Fitting a nanobody to the nicking enzyme V.NmeAIP

This site on V.NmeAIP, a type II nicking enzyme from Neisseria meningitidis, posed a mixed chemical problem. Helical phenylalanines lay among lysines and arginines, beside a long stretch of loop near the amino terminus. A binder had to cover nonpolar surface while accommodating charged side chains and backbone groups, which are costly to remove from water without a new partner.

The target sequence was: MTDIFTTSKRSFVMLKIHSKETKPEVLVRKFLFFQGFRYRKNDKRYVGKPDIVLSKYKTVVFIHGCFWYGHSCNKGHIPKSNTDFWLEKITKNCERDIKNETELEKIGFKVIVVWECELKNKAICRERLNRLVREIKDAV

The starting nanobody was: QLQLVESGGGLVQAGGSMRLSCAASRNIEDFVLGWHRQAPGKQRELVAKILGLFIFYADSVKGRFTISRDNTKNTVYLQMNSLKVEDTAVYYCAAPEGTTYPAYWGQGTQVTVSS

Modelled complex:
Amino acid sequence: MTDIFTTSKRSFVMLKIHSKETKPEVLVRKFLFFQGFRYRKNDKRYVGKPDIVLSKYKTVVFIHGCFWYGHSCNKGHIPKSNTDFWLEKITKNCERDIKNETELEKIGFKVIVVWECELKNKAICRERLNRLVREIKDAV
Amino acid sequence: QLQLVESGGGLVQAGGSMRLSCAASRNIEDFVLGWHRQAPGKQRELVAKILGLFIFYADSVKGRFTISRDNTKNTVYLQMNSLKVEDTAVYYCAAPEGTTYPAYWGQGTQVTVSS
Repeated sequence: MTDIFTTSKRSFVMLKIHSKETKPEVLVRKFLFFQGFRYRKNDKRYVGKPDIVLSKYKTVVFIHGCFWYGHSCNKGHIPKSNTDFWLEKITKNCERDIKNETELEKIGFKVIVVWECELKNKAICRERLNRLVREIKDAV
Repeated sequence: QLQLVESGGGLVQAGGSMRLSCAASRNIEDFVLGWHRQAPGKQRELVAKILGLFIFYADSVKGRFTISRDNTKNTVYLQMNSLKVEDTAVYYCAAPEGTTYPAYWGQGTQVTVSS
């Protein structure tokens, strides 16, 4: 008799992150599997090909690279060389992201974004993953 | 498709230590594997589980028990320290139901802690 959902929220321990070979999306998917969630990955039926689709919760999860989306963290700064080029690419990515999120929300999906920088530090990563579980389970 | 065999149980005095092993018949890297226990007259309860970087412990065993795995040996371990009489139970190795597979259970190994 396994009580995965009752005890999973804030009690898990996290080992050292193996950053060299573990992609952020794989880390998040394994965590959700460990917590007992069922999901589909890279489902082409949904705009933006969300990294994770949790149909039971009407929820999609995107894992975003901080550089490519110009996130406010250290990794999201725009290079001083070729600034116009990089700003245009980041702006296009952000515009596409907003459009995809809007379309997903129109069909009833909750959209959650997990940033790469939130997954690098063990303590920050643990807190983010705990929050992710709460965000998935929360109604609207 | 997955066979799980526990070993390492027996009799130990309170305050003592014991290590349980769970040998799996195939690669365990993608399974959530864990230890459950059932004391006489009680419901079976989750003790600890592991997948990749993630570990869970029941509150009753935190700080005393350590789960680990060796993927090259397809084996999961439970190191039990500072044992108490209330830890007396049959301990089962298990993988809960996943997306593409049913739940798997071992046969159990008895752990008895004497005062």

All structures and binding outcomes here were computed rather than measured. Residues are numbered sequentially along each chain, not by an antibody scheme. Every mutation was in the binder, and each variant was made from, and compared with, the best design so far.

At the start, the binder's second complementarity-determining region (CDR2) supplied much of the interface. Its F54 sat among target F12, M14, L27, K30, F31, F34 and L129, while its L53 and I55 formed backbone hydrogen bonds with target L15 and V13.

After L53I+P96E+G98L+Y101F, the binder was predicted to bind far more tightly. In CDR2, I53 kept the backbone bond to target L15 and traded contact with I17 for M14 and L27. In CDR3, E96 replaced a barely engaged proline, lay against target F5 and took over from binder E97 as the salt-bridge partner of target R38, despite the like charge of target D3 nearby. Binder L98 gave up the glycine's backbone bond to that arginine but joined F101 against target F33. Better nonpolar coverage plausibly helped, though no mutation could be credited alone. All four were carried forward.

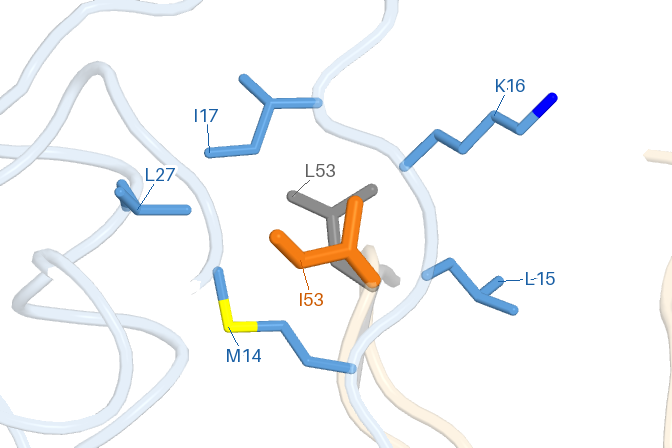
L53I is shown with the old side chain in gray, the new one in orange, and target M14, L15, K16, I17 and L27 in blue. Each close-up shows one of several predicted models, with close polar atoms joined by dashes; the description keeps to bonds found in a majority of the models.

Our calculations indicated that L51E+F56E strongly disfavored complex formation. Both original CDR2 residues had rested on target F34, and the leucine also on F33 and K30. The variant could not be placed reliably, so its contacts were unknown, but burying carboxylates against aromatic rings would be expected to be costly.

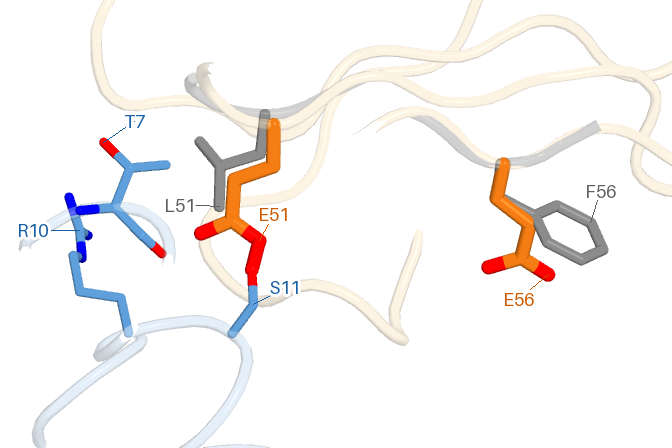
L51E+F56E is shown near target T7, R10 and S11, with the old binder laid onto the new pose.

The F101Y+A103G variant was expected to bind more weakly than the best design so far. In CDR3, the restored tyrosine left target F33 and R38 for M1, and the glycine, lacking alanine's methyl group, nearly lost target I4. A salt bridge from binder D59 to target K9 also disappeared. Any of these losses could have contributed.

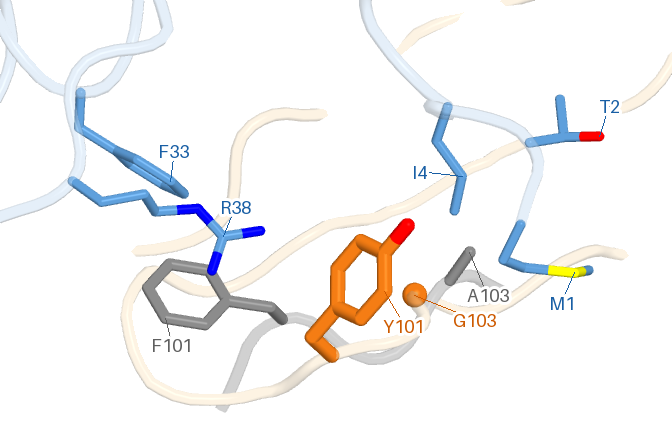
F101Y+A103G is shown with target M1, T2, I4, F33 and R38.

After E29W+V32M+G52E+E96F, predicted binding was far looser. In CDR1, W29 found no stable partner, although M32 added contact with target I4 and F34. In CDR2, E52 paired with target K30. Binder F96, however, could not keep the salt bridge to target R38, and framework H36 lost its hydrogen bond to the backbone of target I4. The new contacts apparently did not repay these polar losses.

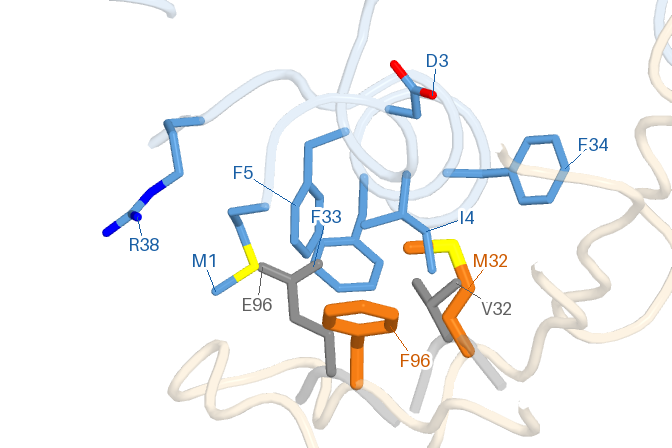
E96F and V32M are shown with target M1, D3, I4, F5, F33, F34 and R38.

The calculations indicated that F56Y+A103G disfavored the complex. Binder Y56 stayed on target F34 but shifted from T7 to K9, and that lysine lost its salt bridge to binder D59. The glycine again only grazed target I4. Disturbance along the target's amino-terminal loop was a possible cause.

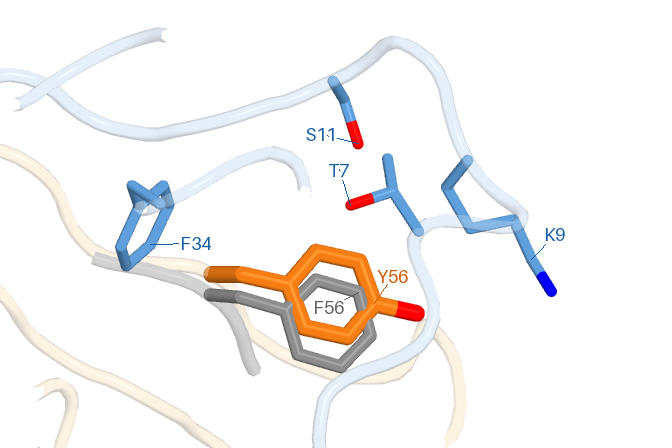
F56Y is shown with target T7, K9, S11 and F34.

The F54I+A94M+E96F+L98W variant was expected to bind far more weakly. It shrank the deeply seated CDR2 phenylalanine, removed the CDR3 salt bridge to target R38, and enlarged residues that had touched target F5 and F33. No dependable arrangement of the complex emerged, so the damage could not be apportioned.

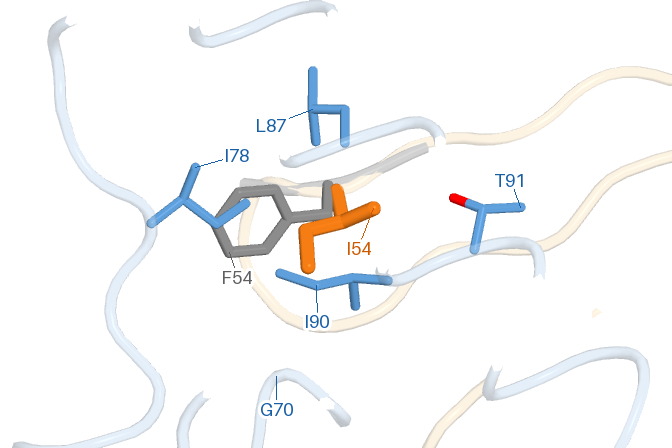
F54I is shown near target G70, I78, L87, I90 and T91, with the old binder laid onto the new pose.

After V32L+L33V+A103G, predicted binding was tighter. In CDR1, L32 kept valine's contacts with target F5 and F33 and also reached F34, plausibly filling the space among these rings. Binder position 33 remained marginal, and G103 withdrew from target I4. Their separate effects were unknown, and all three mutations were carried forward.

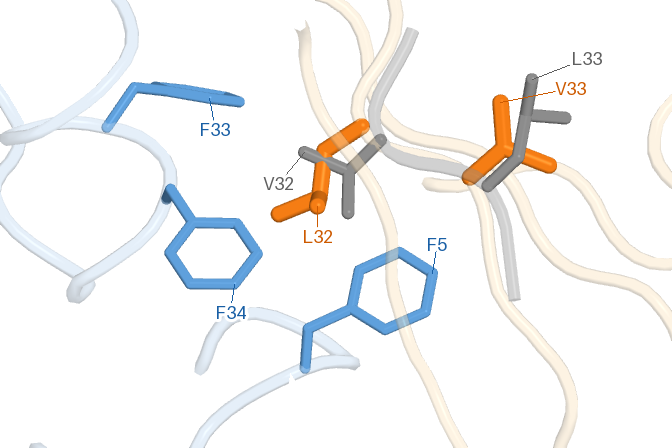
V32L and L33V are shown with target F5, F33 and F34.

Our calculations indicated that G52D+F56Y+L98F slightly disfavored complex formation. Binder D52 formed a salt bridge with target K30, and binder F98 extended from target F33 to R29 and K30. Losses elsewhere may have outweighed these gains: binder Y56 left target T7, and binder K49 lost its bond to the backbone of target F5.

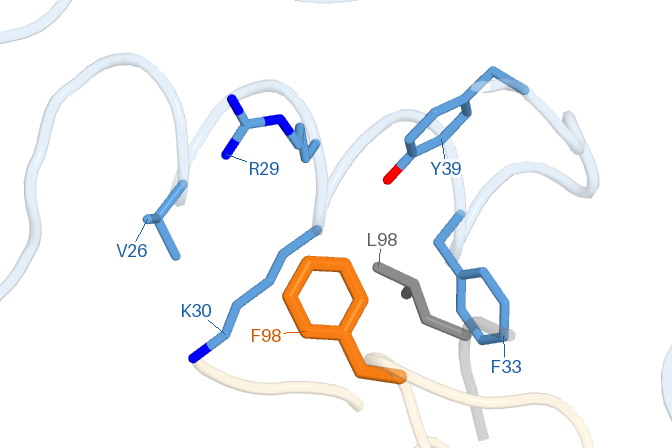
L98F is shown with target V26, R29, K30, F33 and Y39.

The E29I+D30Y variant was expected to show weaker binding. In CDR1, position 29 only brushed target K30 before and after, while binder Y30 replaced a salt bridge to that lysine with simple packing. Removing negative charge beside the lysine was the probable cost.

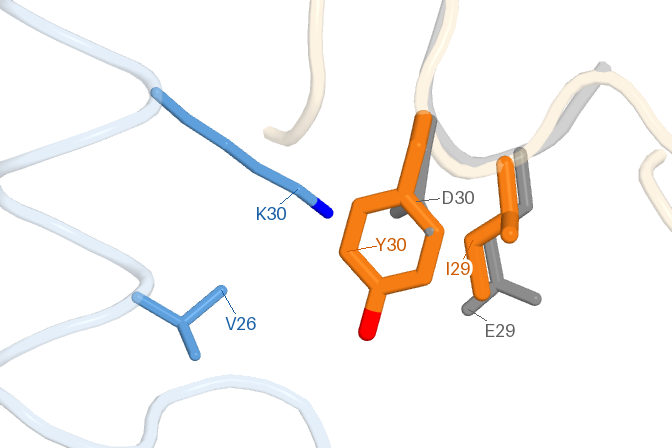
E29I+D30Y is shown with target V26 and K30.

After L32T+F56Y+T99D, the binder was predicted to bind about as before. In CDR3, D99 replaced an unengaged threonine, forming salt bridges with target R29 and K41 and a hydrogen bond with Y39. Meanwhile, binder T32 lost target F33, and binder Y56 exchanged target T7 for R10. Gains and losses may have cancelled, and the variant was not kept.

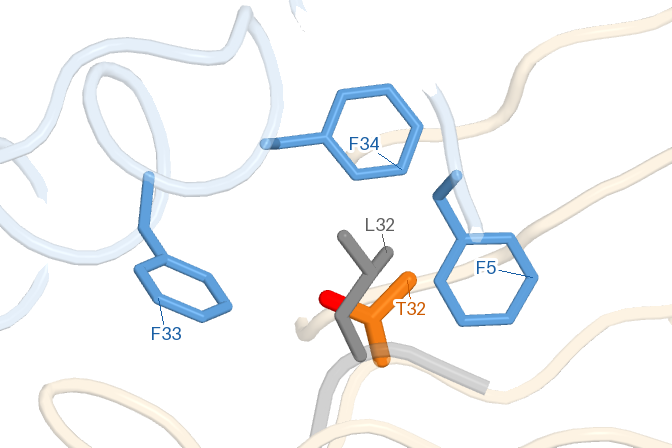
L32T is shown with target F5, F33 and F34.

The calculations indicated that A94R+A95L was roughly neutral toward complex formation. At the base of CDR3, A94 had touched target F5 and binder A95 had been peripheral. Neither replacement made lasting contact, and binder L32 and H36 also lost target F5. The contacts did not explain this tolerance, and the alanines stayed.

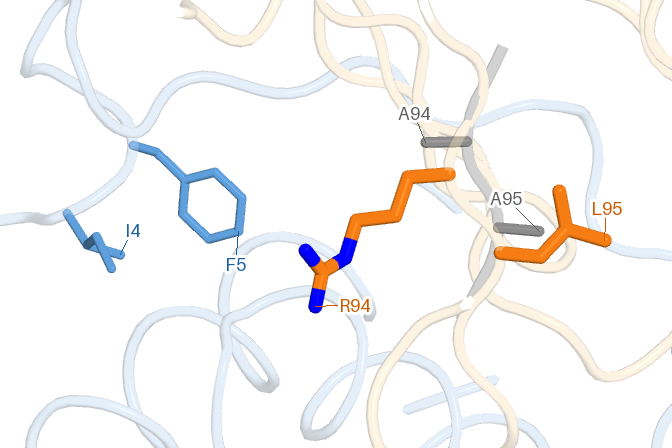
A94R+A95L is shown with target I4 and F5.

The L32T+F56Y+T99D+P102E variant was expected to bind on par with the best design so far, and did not replace it. Binder D99 again engaged target R29, Y39 and K41, binder T32 again lost target F33, and the new tyrosine hydrogen-bonded to target T7. P102E, the only addition to the earlier triple mutant, made no persistent contact and little apparent difference.

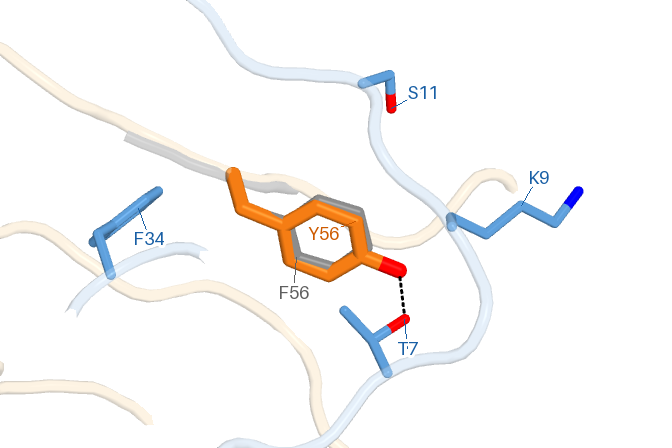
F56Y is shown beside target T7, K9, S11 and F34.

After L32T+G52D+F56Y, predicted binding was essentially unchanged. Binder D52 paired with target K30 and binder Y56 bonded to target T7, but binder T32 and L51 both lost target F33. Polar gains seemed only to offset lost packing, and the variant was set aside.

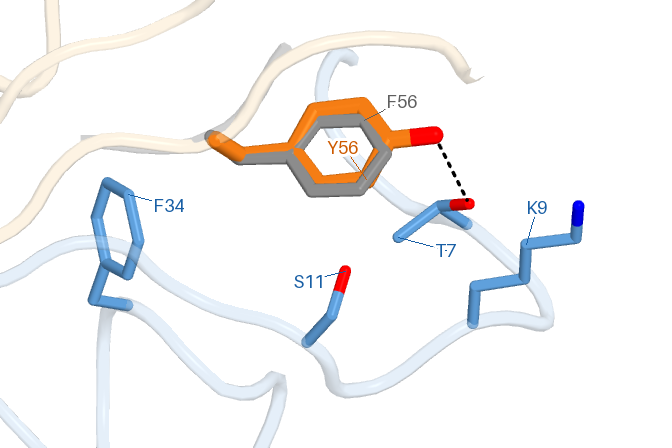
F56Y is drawn with target T7, K9, S11 and F34.

Our calculations indicated that L51I+T99D favored complex formation. In CDR2, the beta-branched I51 kept target K30 and F34 while releasing F33. The formerly idle binder position 99 gained salt bridges to target R29 and K41 and a hydrogen bond to Y39. New backbone-mediated hydrogen bonds also linked binder E29 to target K30 and binder E96 to target I4. Since T99D had appeared in neutral variants, the gain may have depended on I51 or on retaining binder L32 and F56. Both mutations were carried forward.

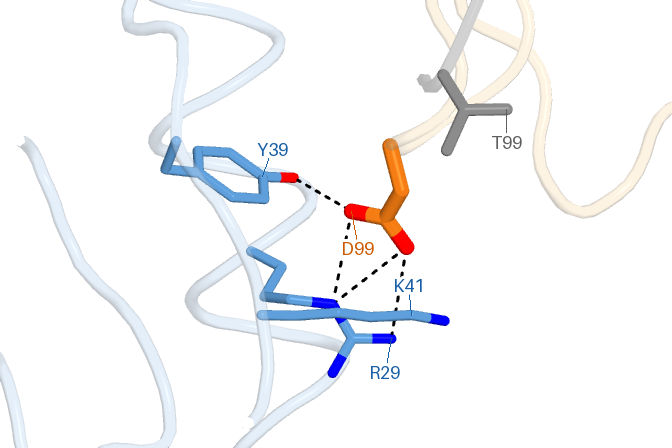
T99D is shown with target R29, Y39 and K41.

The L32I+I51L+G52D variant was expected to bind more weakly. Binder positions 32 and 51 kept their partners, and D52 added bonds to target K30 and H18. The newly acquired hydrogen bonds of binder E29 and E96 vanished, however, suggesting a subtly poorer fit.

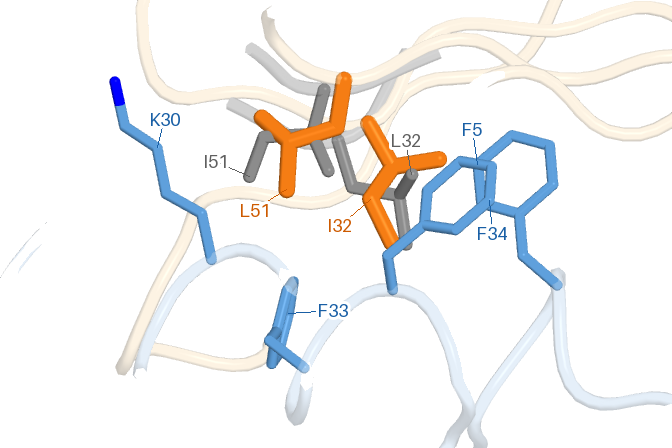
L32I and I51L are shown with target F5, K30, F33 and F34.

After I51L+F56Y+F101Y, modelled binding was probably looser. Binder L51 and Y101 reached target F33, the tyrosine also bonding to the backbone of target Y39, and binder Y56 moved from target T7 to K9. Binder E29 lost its bond to target K30, but the contacts gave no clear explanation overall.

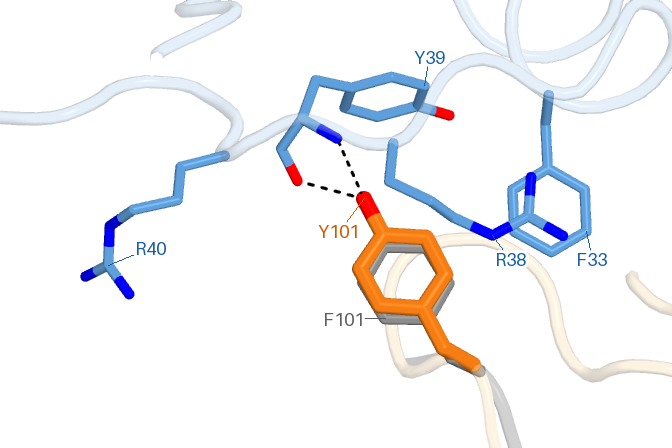
F101Y is shown with target F33, R38, Y39 and R40.

The calculations indicated that E29D+L32I+I51L+L98F disfavored the complex. Binder I32 kept its partners, L51 regained target F33, and the ring at position 98 spread onto target V26 and R29. Yet binder positions 29 and 96 lost their hydrogen bonds, and binder F54 lost target K30. Broader coverage apparently did not mean a better fit.

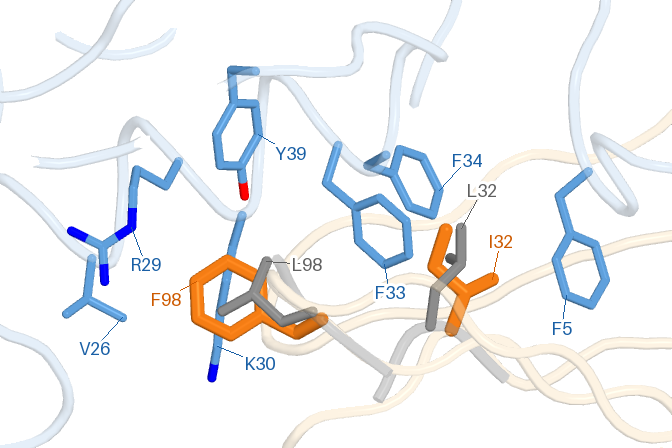
L98F and L32I are shown with target F5, V26, R29, K30, F33, F34 and Y39.

The F31Y+I51L+G52D+F56Y variant was expected, with some doubt, to bind more weakly. CDR1 position 31 made no lasting contact as either phenylalanine or tyrosine. Binder L51 reached target F33 and binder D52 paired with target K30, but binder Y56 left target T7, and binder I55 and Y57 no longer packed against target V13. This suggested a less well seated CDR2.

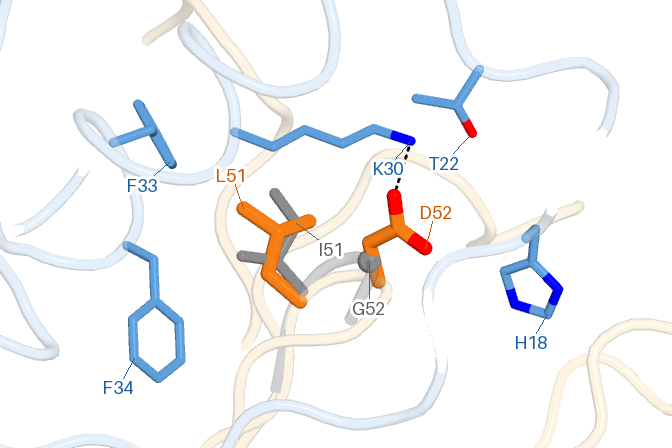
I51L and G52D are shown with target H18, T22, K30, F33 and F34.

After F31D+I51L+G52D+F56Y, predicted binding was looser. Aspartate at binder position 31 was likewise unengaged. Binder D52 again paired with target K30, and binder Y56 bonded to target T7, but binder I53 and I55 lost packing against target L15 and V13, again suggesting a disturbed CDR2.

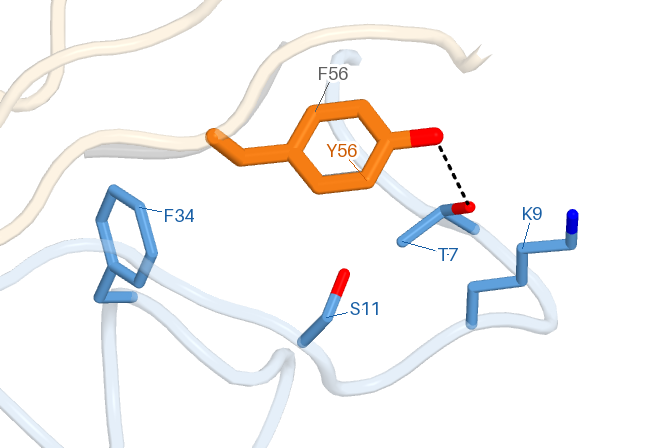
F56Y is shown among target T7, K9, S11 and F34.

The best design overall carried V32L+L33V+L51I+L53I+P96E+G98L+T99D+Y101F+A103G. It was predicted to bind far better than the start, with a confidently modelled interface.

Its sequence was: QLQLVESGGGLVQAGGSMRLSCAASRNIEDFLVGWHRQAPGKQRELVAKIIGIFIFYADSVKGRFTISRDNTKNTVYLQMNSLKVEDTAVYYCAAEELDTFPGYWGQGTQVTVSS

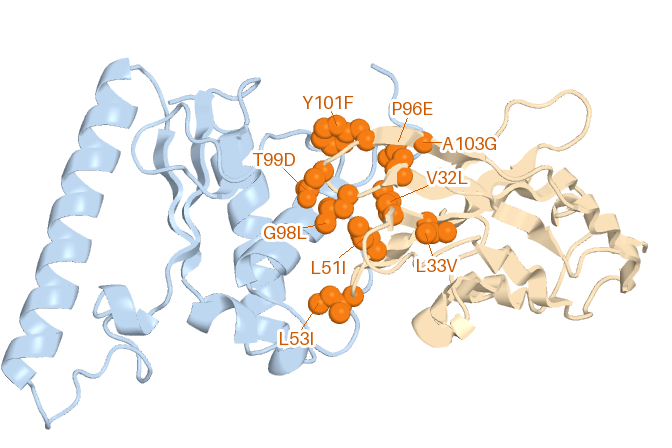
The whole final complex is shown with the target in pale blue, the binder in pale orange and side chains that differ from the start as orange spheres.

The predictions favored a nonpolar center. Binder F54 occupied the hydrophobic pocket, with binder I53 and I55 backbone-paired to target L15 and V13, while binder L32, I51, F56 and L98 together covered target F5, F33 and F34. Around this center they favored acids facing the target's basic residues: binder D30 with target K30, binder D59 with target K9, binder E96 with target R38 (also touched by binder F101), and binder D99 with target R29 and K41.

The predictions argued against acids at binder positions 51 and 56 together, and against combinations that removed binder D30, F54 or E96. An acid at position 52, tyrosine at 56 or an aromatic residue at 98 never accompanied an improvement, and every variant that returned I51 to leucine was predicted to be worse or probably worse. Because mutations came in groups, these were tendencies rather than isolated effects. New contacts appeared most useful when they left the existing packing and backbone hydrogen bonds largely intact.